# Swapping side chains in a nanobody against an oxidoreductase domain

A tryptophan sits on a β-strand of this target, with leucines, valines and an arginine on the surrounding strands and a serine in a nearby loop. The target is an oxidoreductase C-terminal domain-containing protein from Streptomyces, possibly just one domain of it, and the binder is a nanobody. Every structure and outcome here is computed, and none is measured in a laboratory.

Target sequence: MPGNTLTLRGTSGGGDGWSVCRLRGDRLTAVLAVDRPRDLAQARRLITAATPVDPGRIADPDAPLKTAARAAVGEAVGAV

Starting nanobody: QVQLQESGGGSVQAGGSLRLSCVASGSTSNIFPIDWYRQAPGKQRELVAGIANRVTTYYGDFVKGRFTISRDNAKNTVYLQMDSLKPEDTAVYYCAALKRVTPTTLREYWGHGTQVTVSS

Modelled complex:
């Protein structure tokens, strides 16, 4: 069992979709998504690019998962 | 704190069927979900099936309707019915459970695995 963090997004007892994100430090390393296709797609990009993430942001199910990226989304808003 | 014990593995001819069982014991409150994974020699461990909230099921793409996951809540047991087995299904099958420890944090527990061998 790695010392990684497993974070649940969404409601564990409901039918509204959920995802589980595996983090090692500030990197997302795996995702399991059920009825959350945006979480799946965004997590795949973060994992592939090894993008640093804010772990607290990962835990907020009401925020798009891509907003957890420290550089990519916020930098795109005012950058070149 | 959570112990998982797989059973039901064995050898079967291609086209045959097996039913795996995973019994959870110990501090089983707040378990969500219970999954089956498999690992063949030289390959990465891959999701086979999972069940959450007693009714929500999901499957790995390779399953293609051949496997069915179910749960008996009275026995804390999850079953994997495997039909139309192929030699490429040969692997060690592991049961895994996620237990909620805070509203957003989970802890994972794994069984020791049960061997499934499918011969031509």
């Amino acid at each position: 069992m790695p010392g990684n963090t497993l974070t649940l997004r969404g409601t564990s007892g409901g039918g509204d979709g959920w995802s589980v994100c595996r983090l090692r430090g500030d990197r997302l390393t795996a995702v399991l998504a059920v009825d959350r296709p945006r979480d799946l797609a965004q997590a795949r990009r973060l994992i592939t690019a090894a993008t640093p993430v804010d772990p607290g942001r990962i835990a907020d199910p009401d925020a798009p998962l891509k907003t957890a990226a420290r550089a990519a989304v916020g930098e795109a808003v005012g950058a070149v | 704190q959570v112990q998982l014990q797989e059973s039901g593995g064995g050898s079967v001819q291609a086209g045959g069927s097996l039913r795996l069982s995973c019994v959870a014991s110990g501090s089983t409150s707040n378990i969500f979900p219970i999954d089956w994974y498999r690992q063949a020699p030289g390959k990465q461990r891959e999701l086979v099936a999972g069940i959450a909230n007693r009714v929500t099921t999901y499957y790995g793409d390779f399953v293609k309707g051949r496997f069915t996951i179910s749960r008996d809540n009275a026995k804390n047991t999850v079953y994997l019915q495997m039909d139309s087995l192929k030699p490429e299904d040969t692997a060690v099958y592991y049961c895994a459970a996620l237990k909620r420890v805070t509203p957003t944090t989970l802890r994972e527990y794994w069984g020791h695995g049960t061997q499934v061998t499918v011969s031509s």

Residues are numbered sequentially along each chain, without an antibody numbering scheme. Every swap is in the nanobody, and each mutant is compared with its parent, the best design up to that point.

At the start, the nanobody's CDR1 and CDR2 loops meet the target around Trp18 and Ser12. CDR3 forms backbone hydrogen bonds with the strand carrying the target's Leu6 and Leu8.

## Asparagine 53 to aspartate, arginine 107 to aspartate

Is this mutant predicted to be a stronger binder, a weaker one, or unchanged? Stronger, and it becomes the parent.

In CDR2, Asn53 hydrogen-bonds to the backbone of the target's Ser12, whereas Asp53 only grazes Gly13. The nanobody's Arg100 also loses its bond to Ser12, and position 107 in CDR3 has no lasting contact before or after. The contacts do not explain the gain.

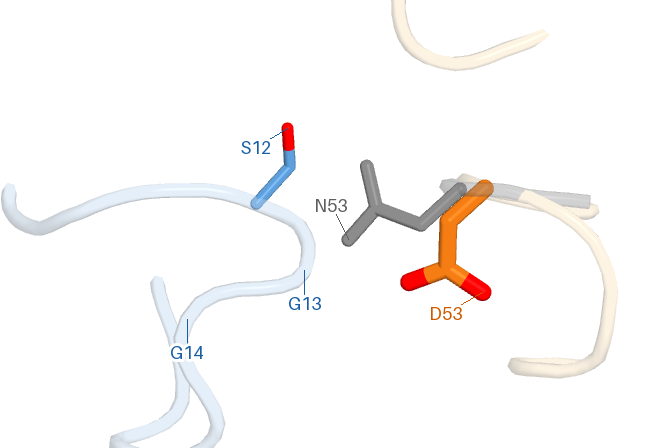
Asparagine 53 to aspartate near the target's Ser12, Gly13 and Gly14, with the old side chain gray, the new one orange and target residues blue. Dashes in these pictures mark polar contacts in a single prediction; the text follows the consensus of the predictions, so the two can differ.

## Leucine 106 to tryptophan, glutamate 108 to phenylalanine

Is this mutant expected to bind worse? Yes, far worse, and the model cannot place it reliably.

In the parent's CDR3, Leu106 bonds backbone to backbone with the target's Leu6 and nestles among Leu6, Leu8 and Val20. Glu108 rests on Leu6 and forms a salt bridge with Arg22. Tryptophan may be too bulky, and phenylalanine cannot pair with a positive charge as glutamate does. Either could be responsible.

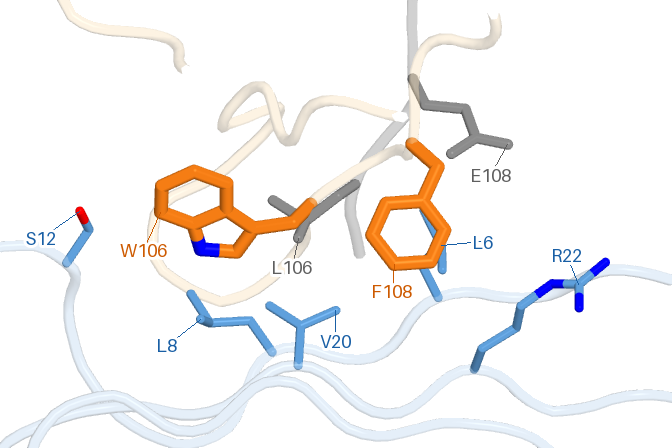
Leucine 106 to tryptophan and glutamate 108 to phenylalanine, with the target's Leu6, Leu8, Val20 and Arg22.

## Valine 55 to glycine

If only predicted improvements are worth keeping, does this swap qualify? It doesn't; computed binding is about flat, and the parent stays.

Neither valine nor glycine at this CDR2 position keeps in touch with the target, so there is no direct contact to lose.

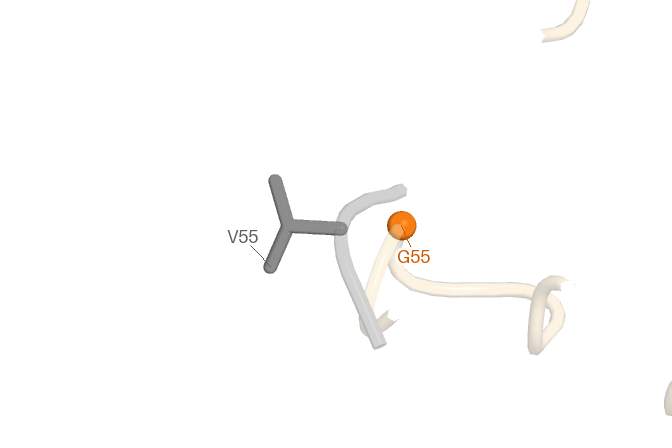
Valine 55 to glycine, with no target residue near enough to draw.

## Threonine 28 to isoleucine, proline 33 to serine, arginine 54 to serine

Are these swaps a help, a hindrance, or neither for predicted binding? A large help, and all three are carried forward.

In CDR1, Pro33 lies against the target's Trp18, and serine gives up that contact. Position 28 in CDR1 and position 54 in CDR2 hold no contact in either form. Replacing a rigid proline or a long, charged arginine might let the loops settle better, but the contacts offer no explanation and no single swap can be credited.

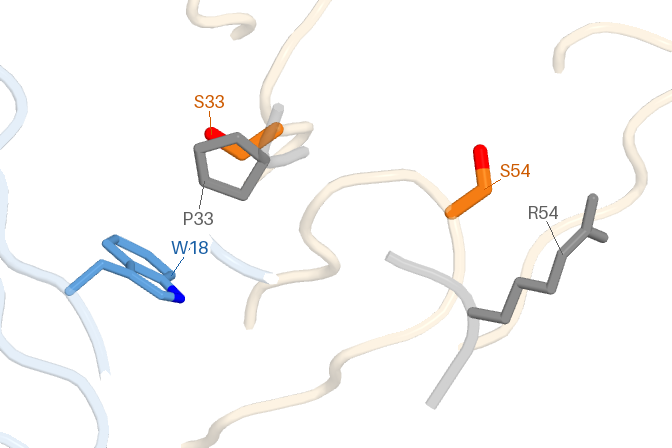
Proline 33 to serine and arginine 54 to serine, with the target's Trp18.

## Leucine 98 to valine, threonine 104 to isoleucine, leucine 106 to valine

What do these CDR3 swaps do to the modelled interaction? They loosen it greatly, so the parent stays.

Both leucines reach the target's Val20, and neither valine does. Val106 also trades Leu8 for side-chain contact with Leu6, while Ile104 loses threonine's contact with Ala59. The backbone bonds survive, and the nanobody's Leu47 picks up the target's Leu32. Strand pairing alone seems insufficient when shorter side chains leave the hydrophobic patch uncovered.

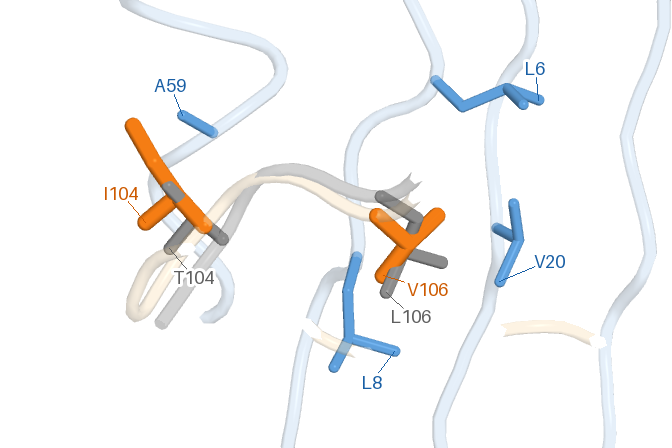
Leucine 106 to valine and threonine 104 to isoleucine, with the target's Leu6, Leu8, Val20 and Ala59.

## Leucine 98 to isoleucine, aspartate 107 to isoleucine

Does this pair weaken predicted binding? Yes, it does, and it is dropped.

Ile98 meets the target's Leu6 instead of Val20. Ile107 lies against Gly3, where aspartate only brushed Leu6. Isoleucine is the same size as leucine but branches nearer the backbone, so shape may matter at 98, although the second swap clouds that reading.

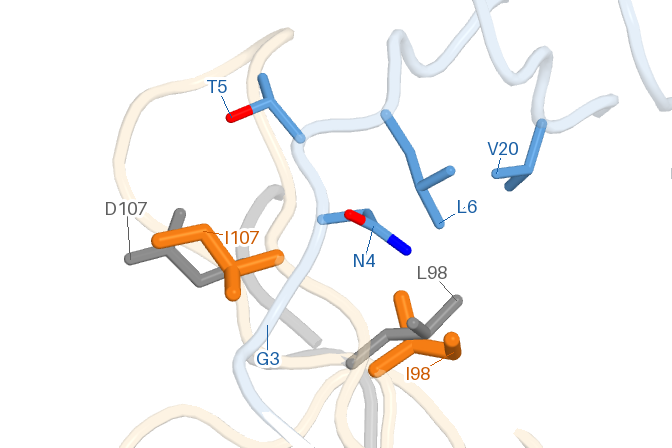
Leucine 98 and aspartate 107 each changed to isoleucine, with the target's Gly3, Leu6 and Val20.

## Tyrosine 58 to valine, proline 103 to phenylalanine, threonine 105 to tryptophan

Stronger, weaker or unchanged: where does the prediction put this mutant? Much weaker, with no trustworthy bound arrangement, so it is set aside.

The parent's Tyr58, in CDR2, covers the target's Trp18 and Val34, a span that valine probably cannot match. Pro103 and Thr105 only skim Leu8 and Leu6, but large rings there could also disturb CDR3.

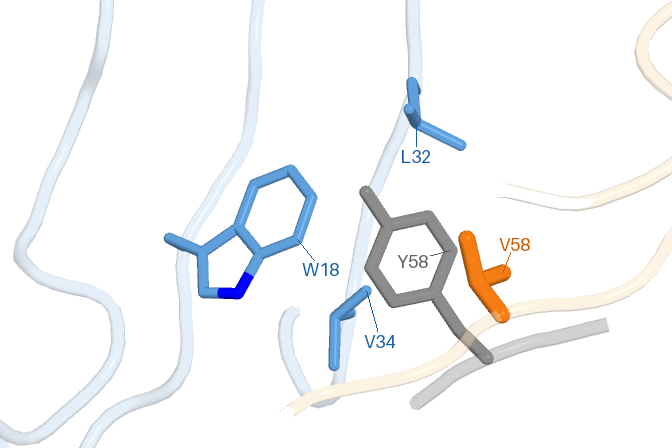
Tyrosine 58 to valine, with the target's Trp18, Leu32 and Val34.

## Tyrosine 58 to tryptophan, leucine 98 to tryptophan, threonine 104 to lysine

Will this mutant bind worse in the model? Yes, worse, and the parent stands.

Trp58 keeps the target's Trp18 and Val34 and adds Leu32. Trp98 keeps Val20 and adds Leu6 and Leu32. Lys104 retains the backbone bond to Leu8 and hydrogen-bonds to the backbone of Ala59, which threonine simply rested against. These richer contacts do not explain the decline; touching more of the target need not mean fitting it better.

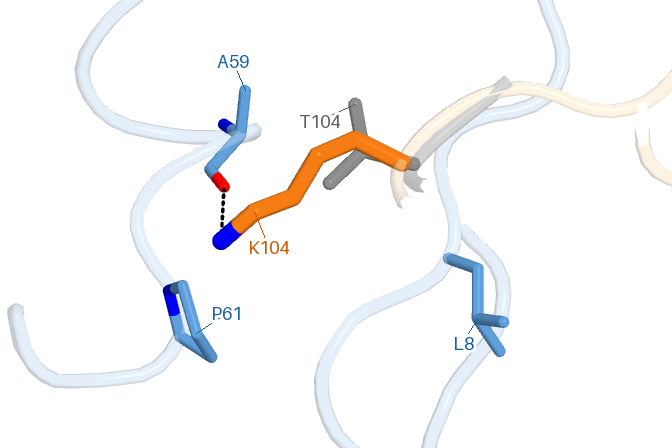
Threonine 104 to lysine, with the target's Leu8, Ala59 and Pro61.

## Phenylalanine 32 to isoleucine, aspartate 53 to tyrosine, leucine 106 to proline

Does this mutant earn a place by improving predicted binding? It doesn't; binding is expected to fall sharply.

Ile32 keeps phenylalanine's contacts with the target's Leu8, Ser12 and Trp18. Tyr53 loses the hydrogen bond that Asp53 makes to Ser12 in this parent. Pro106 lies along Leu6, Thr7 and Leu8, but loses Val20 and the backbone bond to Leu6. Proline has no amide hydrogen to donate, which plausibly harms the strand pairing.

Elsewhere, the nanobody's Tyr58 leaves Trp18. New contacts from its Ser33, Thr56 and Asp61, to the target's Trp18, Val34 and Arg44 respectively, apparently do not compensate.

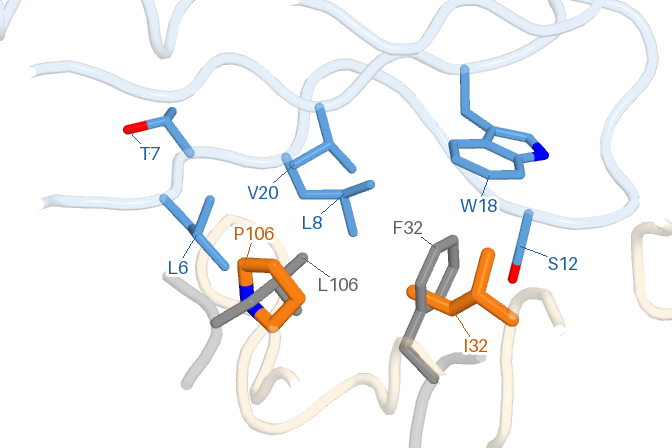
Leucine 106 to proline and phenylalanine 32 to isoleucine, with the target's Leu6, Leu8, Ser12, Trp18 and Val20.

## Leucine 98 to phenylalanine, threonine 104 to tyrosine, glutamate 108 to proline

What is the computed verdict on these swaps: help, hindrance, or neither? A serious hindrance, and none is kept.

Tyr104 preserves threonine's contacts with the target's Leu8 and Ala59. Phe98 shifts from Val20 to Leu6, and Pro108 still touches Leu6 but has no charge to offer Arg22. The lost Val20 contact and salt bridge are the likeliest causes.

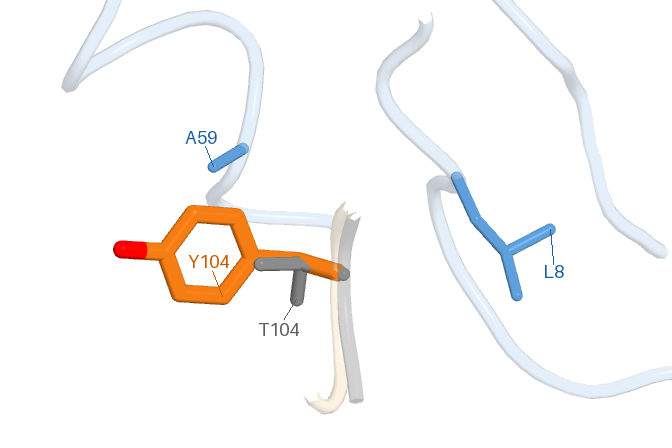
Threonine 104 to tyrosine, with the target's Leu8 and Ala59.

## Alanine 52 to tryptophan, aspartate 53 to serine, threonine 105 to leucine

How does the predicted interaction respond to this set? It loosens, and the parent remains.

Trp52 in CDR2 meets the target's Trp18, as alanine already does. Ser53 loses hold of Ser12, and Leu105 makes only glancing contact with Thr5, Leu6 and Thr7. The nanobody's Phe32 also slips off Ser12, and its Leu98 off Val20, suggesting that added bulk nudges the whole interface.

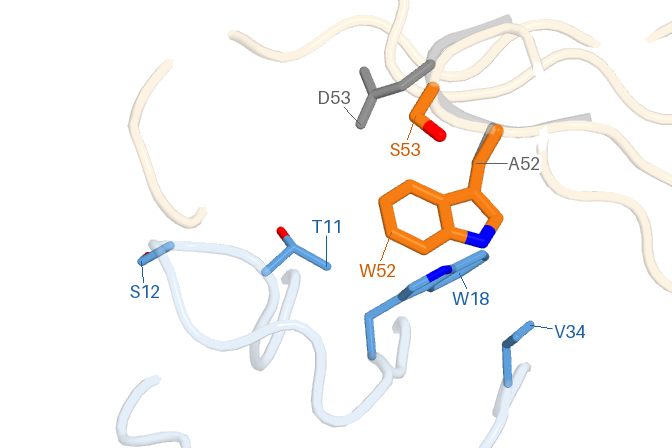
Alanine 52 to tryptophan and aspartate 53 to serine, with the target's Ser12, Trp18 and Val34.

## Asparagine 30 to glycine

Does this swap weaken binding in the model? No, binding looks about the same, and the parent is retained.

This CDR1 position makes no persistent contact with either residue in place, which fits the flat result.

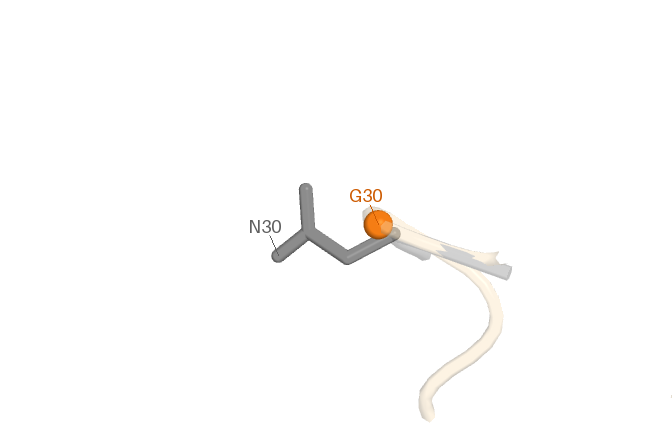
Asparagine 30 to glycine, with no target residue within drawing range.

## Serine 29 to proline, aspartate 53 to asparagine, aspartate 107 to arginine

Would you sort this mutant as stronger, weaker or unchanged in predicted binding? Essentially unchanged, so it is not adopted.

Position 29 in CDR1 stays clear of the target. Asn53 only grazes the target's Ser12, losing aspartate's hydrogen bond, and the nanobody's Phe32 loses Ser12 too. Arg107 gives up a faint touch on Leu6. This mutant undoes both of the first swaps at no evident cost, so neither aspartate looks essential in this setting.

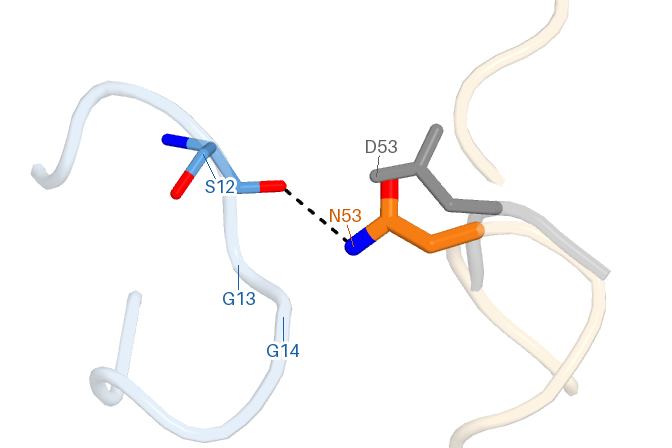
Aspartate 53 to asparagine, with the target's Ser12, Gly13 and Gly14.

## Valine 55 to glycine, on the current parent

Is this mutant predicted to bind worse? No, better, and it becomes the parent.

Position 55 still makes no lasting contact, but its neighbor Ser54 now settles against the target's Ser12. Glycine allows backbone angles that valine resists, which may let CDR2 turn closer. The same swap was neutral when position 54 held arginine and CDR1 was different, so its value seems to depend on its surroundings.

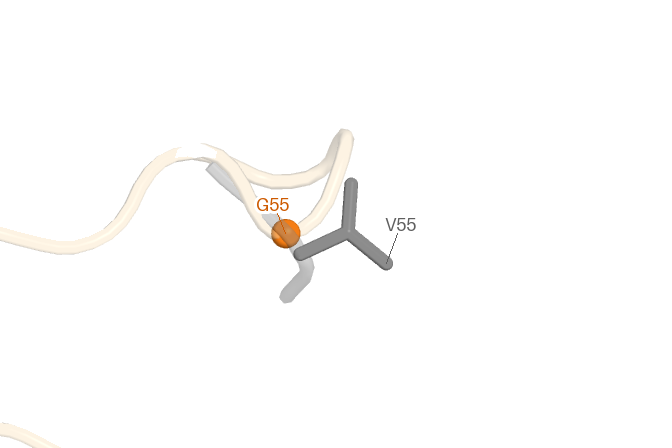
Valine 55 to glycine, with no target residue close enough to appear.

## Phenylalanine 32 to histidine, leucine 98 to valine

Does this pair qualify as a predicted improvement? It doesn't; computed binding goes down.

His32 keeps contact with the target's Leu8, Ser12 and Trp18, though its more polar ring may suit that largely hydrophobic spot less well. Val98 loses Val20 and merely brushes Leu6. Either swap may contribute.

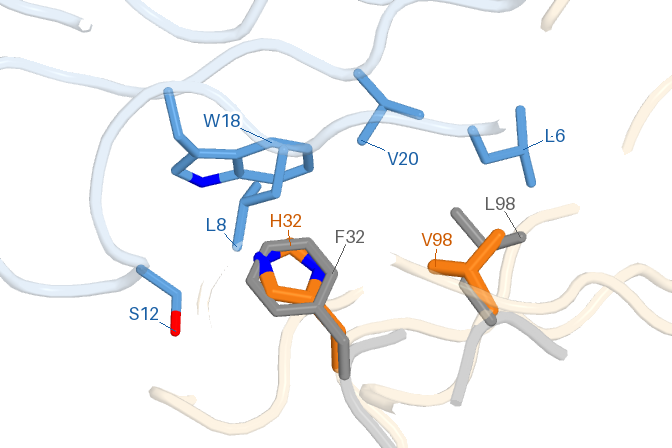
Phenylalanine 32 to histidine and leucine 98 to valine, with the target's Leu6, Leu8, Ser12, Trp18 and Val20.

## Leucine 98 to aspartate

Is this swap expected to help, hinder, or do neither? It hinders badly, leaving no dependable model of the complex, and the parent stays.

Leu98 sits against the target's Val20. Aspartate would bring a charge to that greasy surface, where shedding water is probably costly. Because this swap comes alone, the predicted loss can be assigned to position 98.

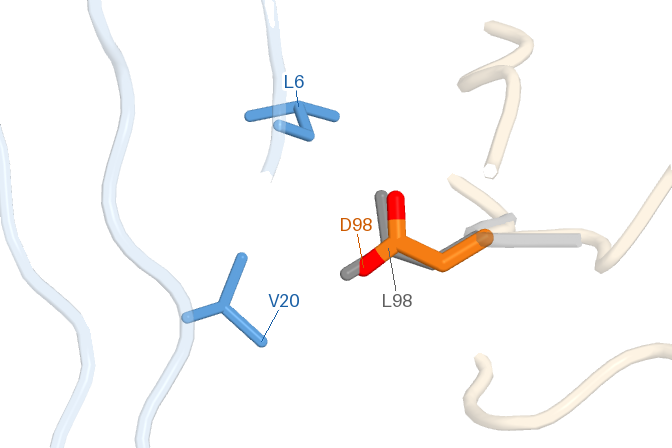
Leucine 98 to aspartate, laid onto the parent's pose beside the target's Leu6 and Val20.

## The resulting design and what the target wants

The best design carries threonine 28 to isoleucine, proline 33 to serine, asparagine 53 to aspartate, arginine 54 to serine, valine 55 to glycine and arginine 107 to aspartate. It is predicted to bind far better than the starting nanobody, with a confidently modelled interface.

Final nanobody: QVQLQESGGGSVQAGGSLRLSCVASGSISNIFSIDWYRQAPGKQRELVAGIADSGTTYYGDFVKGRFTISRDNAKNTVYLQMDSLKPEDTAVYYCAALKRVTPTTLDEYWGHGTQVTVSS

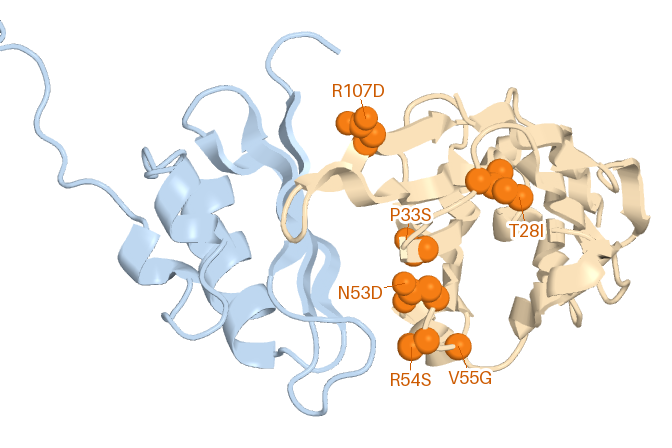
The final complex, with the target pale blue, the nanobody pale orange and side chains that differ from the start as orange spheres.

The predictions favor a CDR3 that pairs with the target's strand, bonding through the backbone from Thr104 to Leu8 and from Leu106 to Leu6. They favor leucines at 98 and 106 to cover the target's Val20, and glutamate at 108 to meet Arg22. Around the target's Trp18 they favor keeping the aromatic Phe32 and Tyr58. Beside its Ser12, they favor small hydrogen-bonding side chains at 53 and 54, followed by a flexible glycine at 55.

They argue against a charge at 98, and every other replacement tried there also belongs to a mutant with weaker predicted binding. With less certainty, since these swaps come in groups, they argue against shortening, enlarging or putting proline at 106, removing the charge at 108, and crowding the interface with large rings. The predicted gains come from changes around the edges, with the hydrophobic center of the interface left intact.